# Fitting Two Helices to an HD Domain Protein

Our starting design is a 90-residue minibinder that lays two helices against a largely helical site on an HD domain-containing protein from Nitrososphaerota.

Here is the target, possibly one domain of the full protein: MDKIRQAHDVMKSSHEGQFRDDKVTPYWTHPETVVKTLKLLGVTDHDIICAGYLHDVLEDTEYTSDKIQENFGDRVLSIVNELTFDDDITDEQYWEGCQSMSTDAKWVKVADILTNLGDSGDKSSHFITKRVEALKRLLCDLELYHTK

And here is the starting binder: SIEEKIEKTEEKIIKIFKKLLKALKKLARAVRKEEELEEDGEDEDEEELEETEMEIDYYVAKVIKLSKKLSKQMKKLSRLEAKLEEEESN

Folding the sequences together gives this model.
């Protein structure tokens, strides 16, 4: 089983029974959309794509870092760890994390933010401004070179 | 057909994304320029900094708008794909 297919399967099973904030949309549709957005950005790296599928599993599910390392390797785990924030960090700590994370993690976080901004129709001003500032911090150091 | 609708939706997604990527590149350039102007900290840069901040606001708004259009089309594509899978199962 190829690594990308395995990450997709793990993502869907781990998020089973979870929903987006609308309480109707299955949660797994979010990392699915994030990976579609990564591919549109021109990302083809298998580990970055796997991290895109898995970026919320440590935060939101019972899937463990040991299993990520065992099944997907140290690089995927490192990216997912960078994307996993503690619950009680300040906004500035969140933005600093976005600014300082590896280029690999930055690709995933940009795709995540674009997906969340696309789904922000009934979100607060704070939800939007927090993600806009994060996007600015990410784009400052990220080279956008792909068109498809 | 469902397949024709899928293809048209995929084409629309690519069209929207090309505009989104262009807006992202403009935003990235403007953010880097703002950072450079702030590092200089000189009075003569104050008007240019204000203009750059207005440019940032403009492209932030474009990114949000295009992200919402993209989300709408990606949701439409998902519904069409599910409908096609249902027809093939029955």
């Amino acid at each position: 089983m190829d690594k990308i297919r395995q990450a997709h399967d793990v993502m869907k099973s781990s998020h089973e029974g979870q929903f987006r904030d609308d309480k109707v949309t299955p949660y797994w549709t979010h990392p699915e959309t994030v990976v579609k957005t990564l591919k549109l950005l021109g990302v083809t790296d298998h580990d970055i794509i796997c991290a895109g599928y898995l970026h919320d599993v440590l935060e939101d599910t019972e899937y463990t870092s040991d299993k990520i390392q065992e099944n997907f390797g140290d690089r995927v785990l490192s990216i997912v760890n960078e994307l996993t924030f503690d619950d009680d960090i300040t906004d500035e700590q969140y933005w600093e994390g976005c600014q300082s994370m590896s280029t690999d993690a930055k690709w995933v976080k940009v795709a995540d933010i674009l997906t969340n901004l696309g789904d922000s129709g009934d979100k607060s001003s704070h939800f939007i401004t927090k993600r806009v500032e994060a996007l600015k911090r990410l784009l400052c150091d990220l080279e956008l070179y792909h068109t498809k | 057909s469902i397949e024709e609708k899928i293809e048209k939706t995929e084409e629309k997604i690519i069209k929207i994304f090309k505009k989104l990527l262009k807006a992202l590149k403009k935003l990235a350039r403007a953010v880097r320029k703002e950072e450079e102007l702030e590092e200089d900290g000189e009075d003569e840069d104050e008007e240019e900094l204000e203009e750059t901040e207005m440019e940032i606001d403009y492209y932030v708004a474009k990114v949000i708008k295009l992200s919402k259009k993209l989300s709408k089309q990606m949701k439409k594509l998902s519904r069409l794909e599910a409908k096609l899978e249902e027809e093939e199962s029955n």

Binder helix 1 covers a hydrophobic stretch that includes target Leu40, Leu41, Leu114 and Leu139. Helix 2 runs past target Val132 and Gly118 to Asp119. Every structure I describe, and every gain, loss or tie, is computed rather than measured. Each variant is made from the running best, initially this design.

## The hydrophobic face and its neighbors

We begin with Leu20Trp, at a binder leucine that only grazes target Leu114. I'd call it a loser for predicted binding, by a wide margin. The tryptophan reaches target Thr37, Leu41 and Leu114, but contacts shift elsewhere, and binder Arg32 loses a hydrogen bond to the target backbone. The large ring probably disturbs how the helices sit.

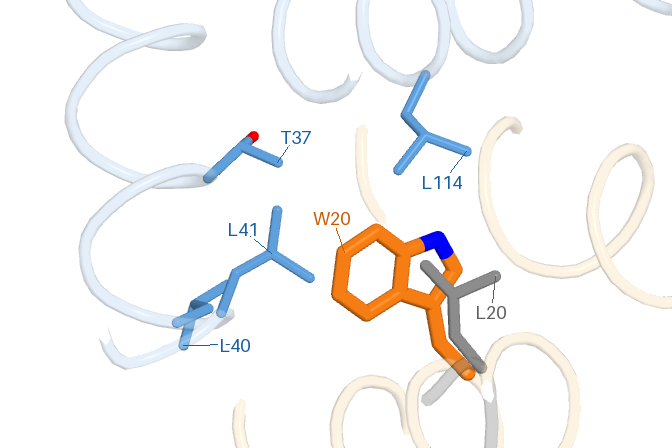
Leu20Trp beside target Thr37, Leu40, Leu41 and Leu114, with the old side chain gray, the new one orange and target residues blue. Throughout, dashed lines are the polar contacts of just the one model drawn; some don't hold up in repeat predictions, and the text doesn't count them.

Next comes Leu24Gln/Arg32Gly/Ile56Val. Binder Leu24 rests on target Leu114, Ile56 on target Lys136, and Arg32 hydrogen-bonds to the target backbone at Leu139, Cys140 and Leu142. The computed call is strongly unfavorable. No reliable bound arrangement emerges. Burying a polar glutamine or removing the arginine's bonds could each be costly.

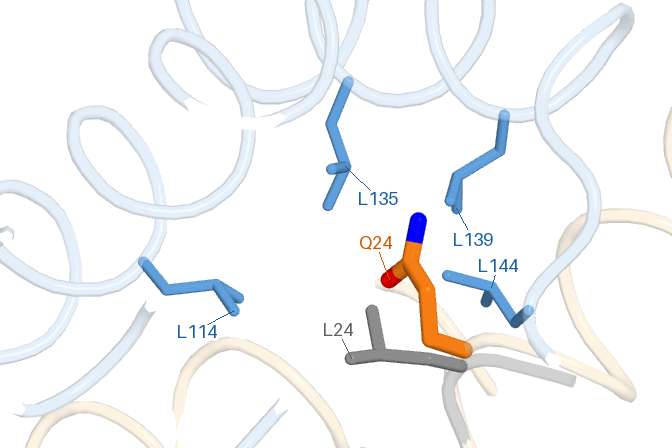
Leu24Gln, superimposed on the earlier pose, near target Leu114, Leu135, Leu139 and Leu144.

In Lys18Gln/Ser67Gly/Lys68Pro, binder Lys18 has no steady partner, while Ser67 and Lys68 meet target Leu117 and Gly118, respectively. The predicted verdict is heavily unfavorable. The binder cannot be placed with confidence, perhaps because adjacent glycine and proline destabilize helix 2.

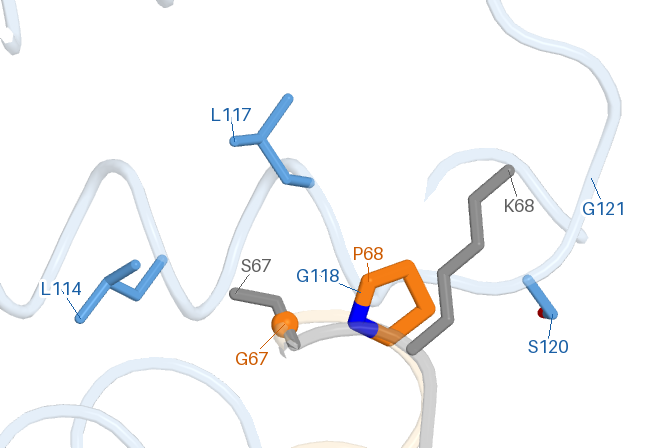
Ser67Gly/Lys68Pro near target Leu117, Gly118 and Ser120.

Now take Lys18Gly/Leu21Ile/Ser71Val. Besides that free lysine, it replaces binder Leu21, which touches target Thr147, and Ser71, which touches target Gly118 and hydrogen-bonds to Asp119. This looks like a worse binder in the prediction. Ile21 just brushes target Leu41, and Val71 meets target Thr115 and Gly118. Losing the serine hydroxyl may contribute, though nothing isolates it.

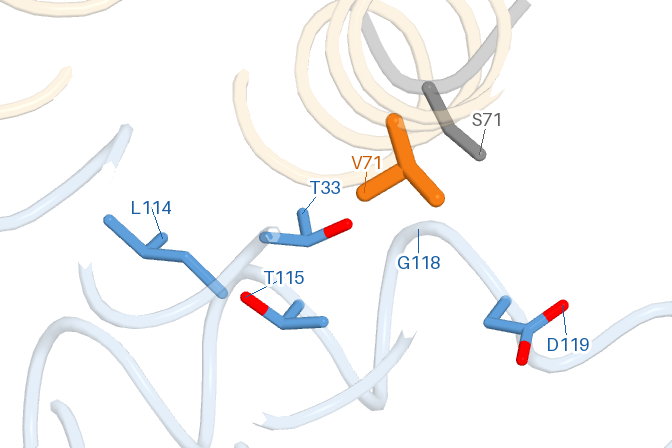
Ser71Val with target Thr115, Gly118 and Asp119.

Leu27Asn changes a single leucine lying against target Leu139. Versus the running best, this variant is expected to bind far more weakly. It finds no dependable pose, and I infer that a polar amide cannot replace leucine-to-leucine packing.

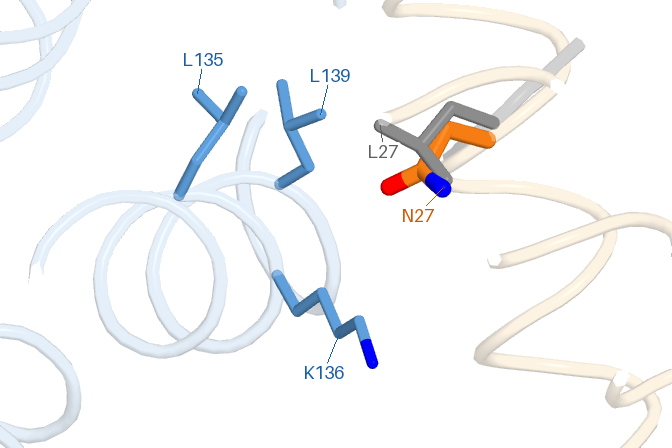
Leu27Asn, superimposed on the earlier pose, beside target Leu135, Lys136 and Leu139.

Phe17Leu/Arg32Ala/Val60Ala replaces the ring on target Leu40 and Leu41, the backbone-binding arginine, and the valine on target Val132. If I had to sum up the prediction, it'd be much worse. Leu17 keeps both partners, but Ala32 holds nothing steadily and Ala60 scarcely reaches target Val132. The two alanines are my suspects.

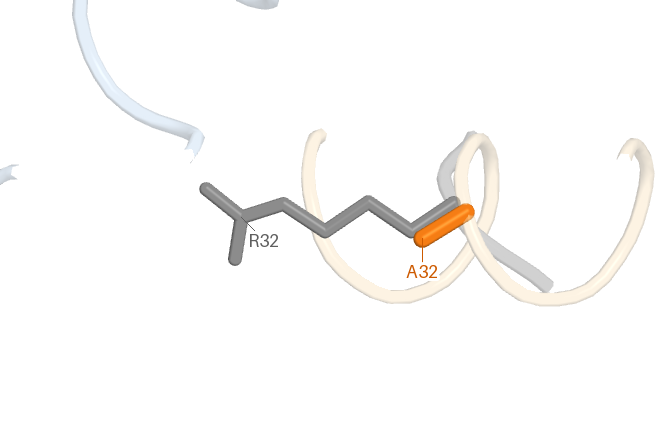
Arg32Ala, with the old binder superimposed on the new pose and no target residue near enough to draw.

Leu24Val shortens a side chain resting on target Leu114. I'd call this a big loser for modelled binding. Valine touches target Leu139 instead, while binder Val31 and Arg32 lose their packing against target Cys140. Hydrophobicity alone seems insufficient here, and leucine's reach and shape probably matter.

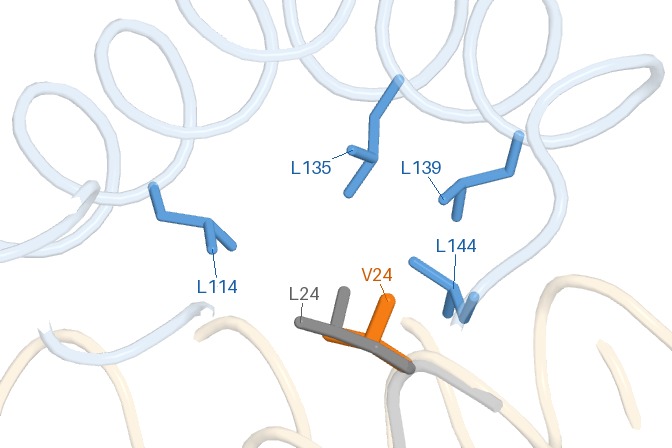
Leu24Val among target Leu114, Leu135, Leu139 and Leu144.

## Around target Asp119 and Leu40

Lys75Met replaces the lysine that forms a salt bridge with target Asp119. For predicted binding, the call is neutral. Methionine finds no lasting contact, so the bridge apparently adds little, as is common for charges exposed to water. We keep the starting design.

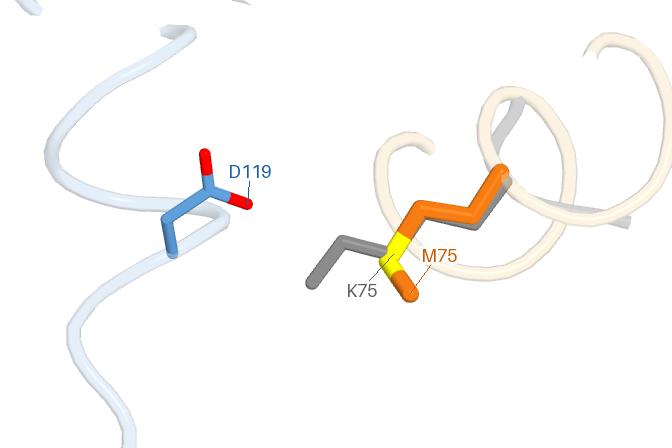
Lys75Met and target Asp119.

Phe17Ala removes the ring lying on target Leu40 and Leu41. The computed verdict is favorable, and this becomes the running best. Alanine still touches target Leu40. Binder Leu24 picks up target Leu135, binder Leu70 reaches target Leu40, and binder Lys25 hydrogen-bonds to target His146. Less bulk may let both helices settle against the surface.

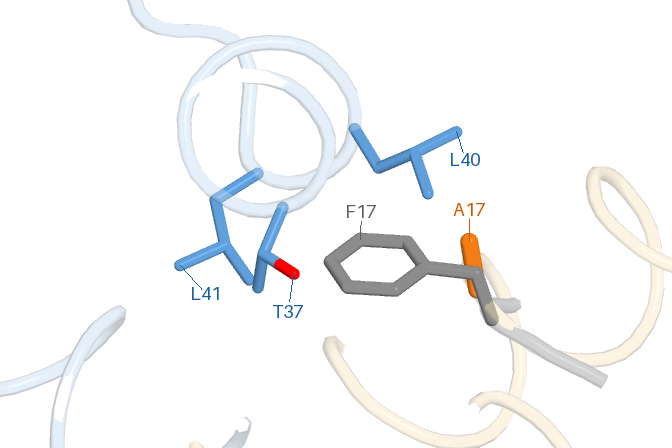
Phe17Ala beside target Thr37, Leu40 and Leu41.

## From target Val132 to Glu143

With Ala17 in place, we try Glu35Ile/Val60Ala/Lys68Glu. The old residues respectively graze target Cys140, rest on Val132 and touch Gly118. This looks like a far worse predicted binder than the running best. Ile35 packs against target Cys140, but Ala60 and Glu68 make only glancing contacts, and the salt bridge to target Asp119 disappears. Thinner packing, or a negative charge near that aspartate, could be responsible.

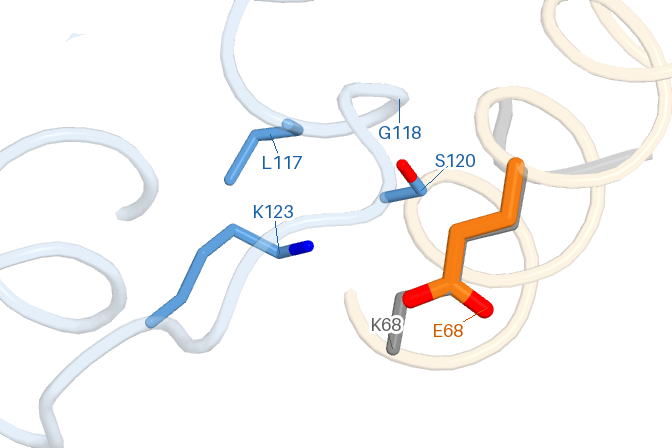
Lys68Glu near target Leu117, Gly118, Ser120 and Lys123.

Ala28Lys lengthens a small residue sitting on target Leu139. So, variant versus running best: they are expected to bind about the same. Lysine retains that contact, hydrogen-bonds to the backbone of target Leu142 and pairs with target Glu143. The cost of ordering and desolvating it may cancel those gains. Ala28 stays.

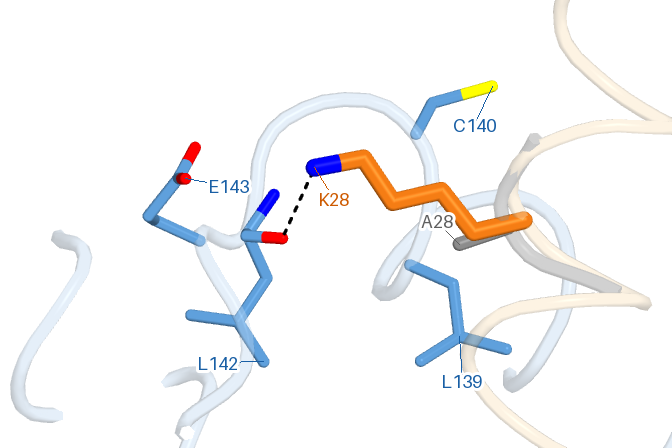
Ala28Lys with target Leu139, Cys140, Leu142 and Glu143.

Val60Tyr puts a ring where valine meets target Val132. In a word, the prediction is worse, and greatly so. There is no trustworthy pose to inspect, but tyrosine may simply be too large for the space.

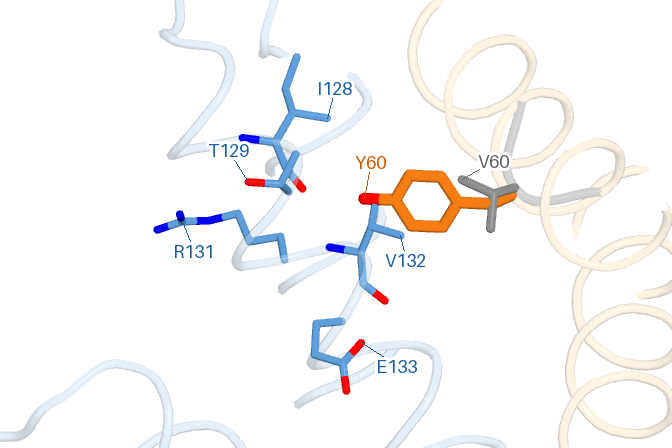
Val60Tyr, superimposed on the earlier pose, near target Ile128, Thr129 and Val132.

## The rim and outer surface

Consider Ala17Glu/Ile56Met/Lys68Arg, at residues touching target Leu40, Lys136 and Gly118, respectively. I'd call it neutral for predicted binding, and it isn't carried forward. Those contacts persist, while Glu17 adds a salt bridge to target Lys36 and Arg68 hydrogen-bonds to target Ser120. However, binder Ile13, Leu20 and Leu24 lose hydrophobic contacts, which may offset the polar gains.

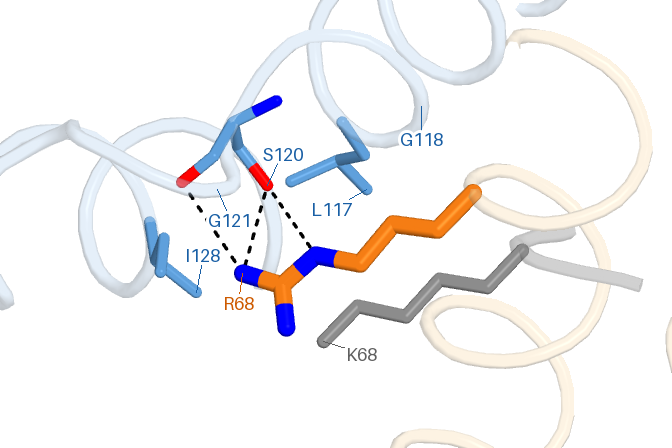
Lys68Arg beside target Leu117, Gly118 and Ser120.

Asp40Met changes a binder aspartate with no stable target contact. The computed call is neutral, so the running best stands. Methionine finds no partner either. The bond from binder Lys25 to target His146 drops out, suggesting it is dispensable.

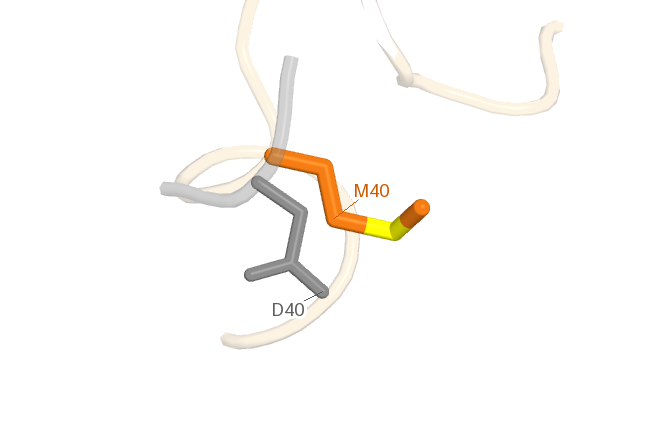
Binder Asp40Met, with no target residue close enough to show.

Lys75Arg offers a different positive group at the salt bridge to target Asp119. The predicted verdict is neutral, and we keep lysine. Arginine preserves the bridge, while the bond to target His146 again goes missing. With methionine also tolerated, this position seems undemanding.

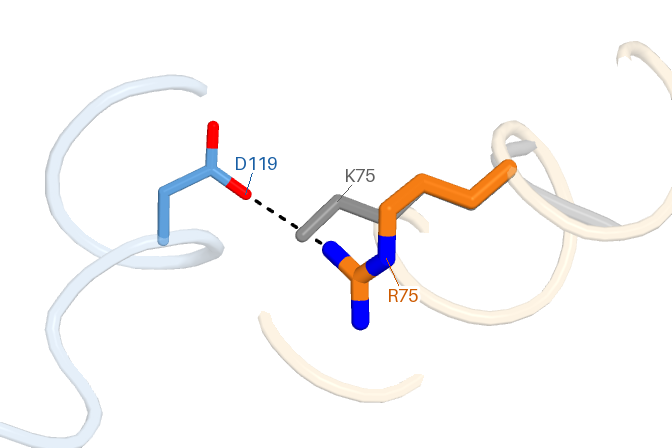
Lys75Arg and target Asp119.

## Around target Leu41 and the central leucines

Leu21Arg/Glu51Met/Leu77Glu changes a leucine now lying on target Leu144 and Thr147, plus two residues without steady contacts. Against the running best, this variant is predicted to bind tighter, and all three substitutions carry forward. Arg21 packs against target Leu41 and Thr147 and hydrogen-bonds to the backbone of target Leu40. Met51 and Glu77 remain unengaged. Arginine's hydrocarbon stem and polar tip offer a plausible explanation, though indirect help from the other two remains possible.

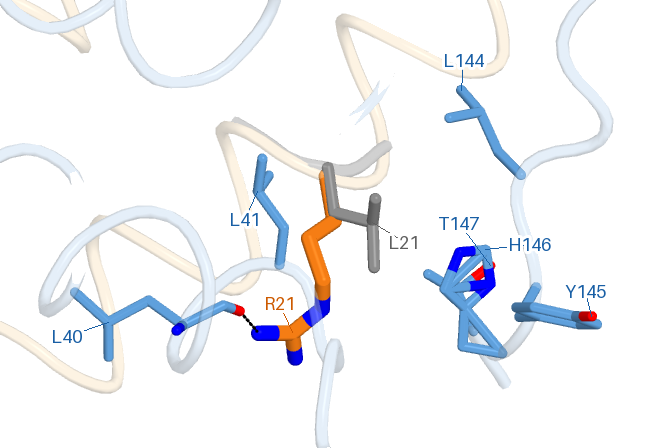
Leu21Arg among target Leu40, Leu41, Leu144 and Thr147.

Arg21Val/Leu24Phe/Arg32Met replaces that new arginine, the leucine on target Leu114 and Leu135, and the arginine bonded to the target backbone at Leu139 and Leu142. Summing up the prediction: much worse. Val21 touches target Leu41 and Met32 touches target Cys140, but both positions lose their hydrogen bonds. Phe24 meets target Trp107, Val110 and Leu139 instead of leucine's partners. Lost bonds and altered packing may both contribute.

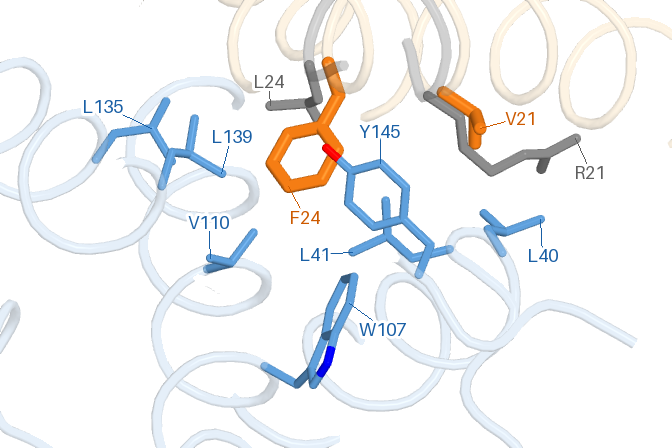
Arg21Val/Leu24Phe near target Leu41, Trp107, Val110 and Leu139.

## The interface as a whole

The overall best is Phe17Ala/Leu21Arg/Glu51Met/Leu77Glu, predicted to bind far better than the start, with a confidently modelled interface.

Here is its sequence: SIEEKIEKTEEKIIKIAKKLRKALKKLARAVRKEEELEEDGEDEDEEELEMTEMEIDYYVAKVIKLSKKLSKQMKKESRLEAKLEEEESN

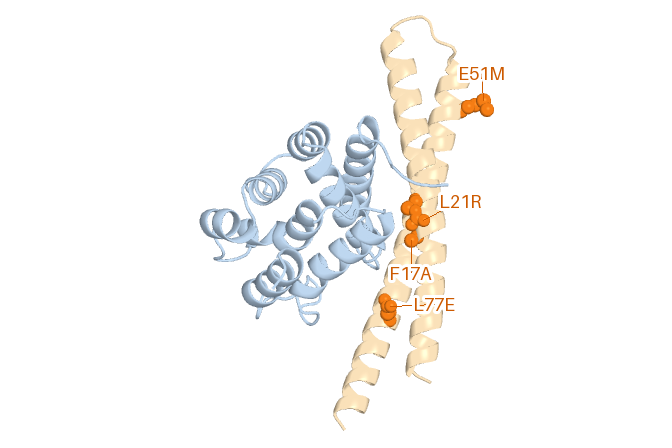
The whole complex, with the target pale blue, the binder pale orange and side chains that differ from the start as orange spheres.

So what does this target want? The predictions favor closely fitted aliphatic side chains in the middle: binder Leu20 on target Leu114, Leu24 on target Leu114 and Leu135, Leu27 on target Leu139, and Val60 on target Val132. Over target Leu40, they prefer alanine to phenylalanine at binder position 17.

On either side, they favor binder Arg21 and Arg32, which both pack and hydrogen-bond to the target backbone, although that evidence comes from combined substitutions. Binder positions 28 and 75 tolerate the changes tried, and extra salt bridges bring no evident gain.

They argue against large rings at binder positions 20 and 60, a shorter side chain at 24 and a polar one at 27. More tentatively, they warn against removing either arginine or putting glycine and proline into helix 2.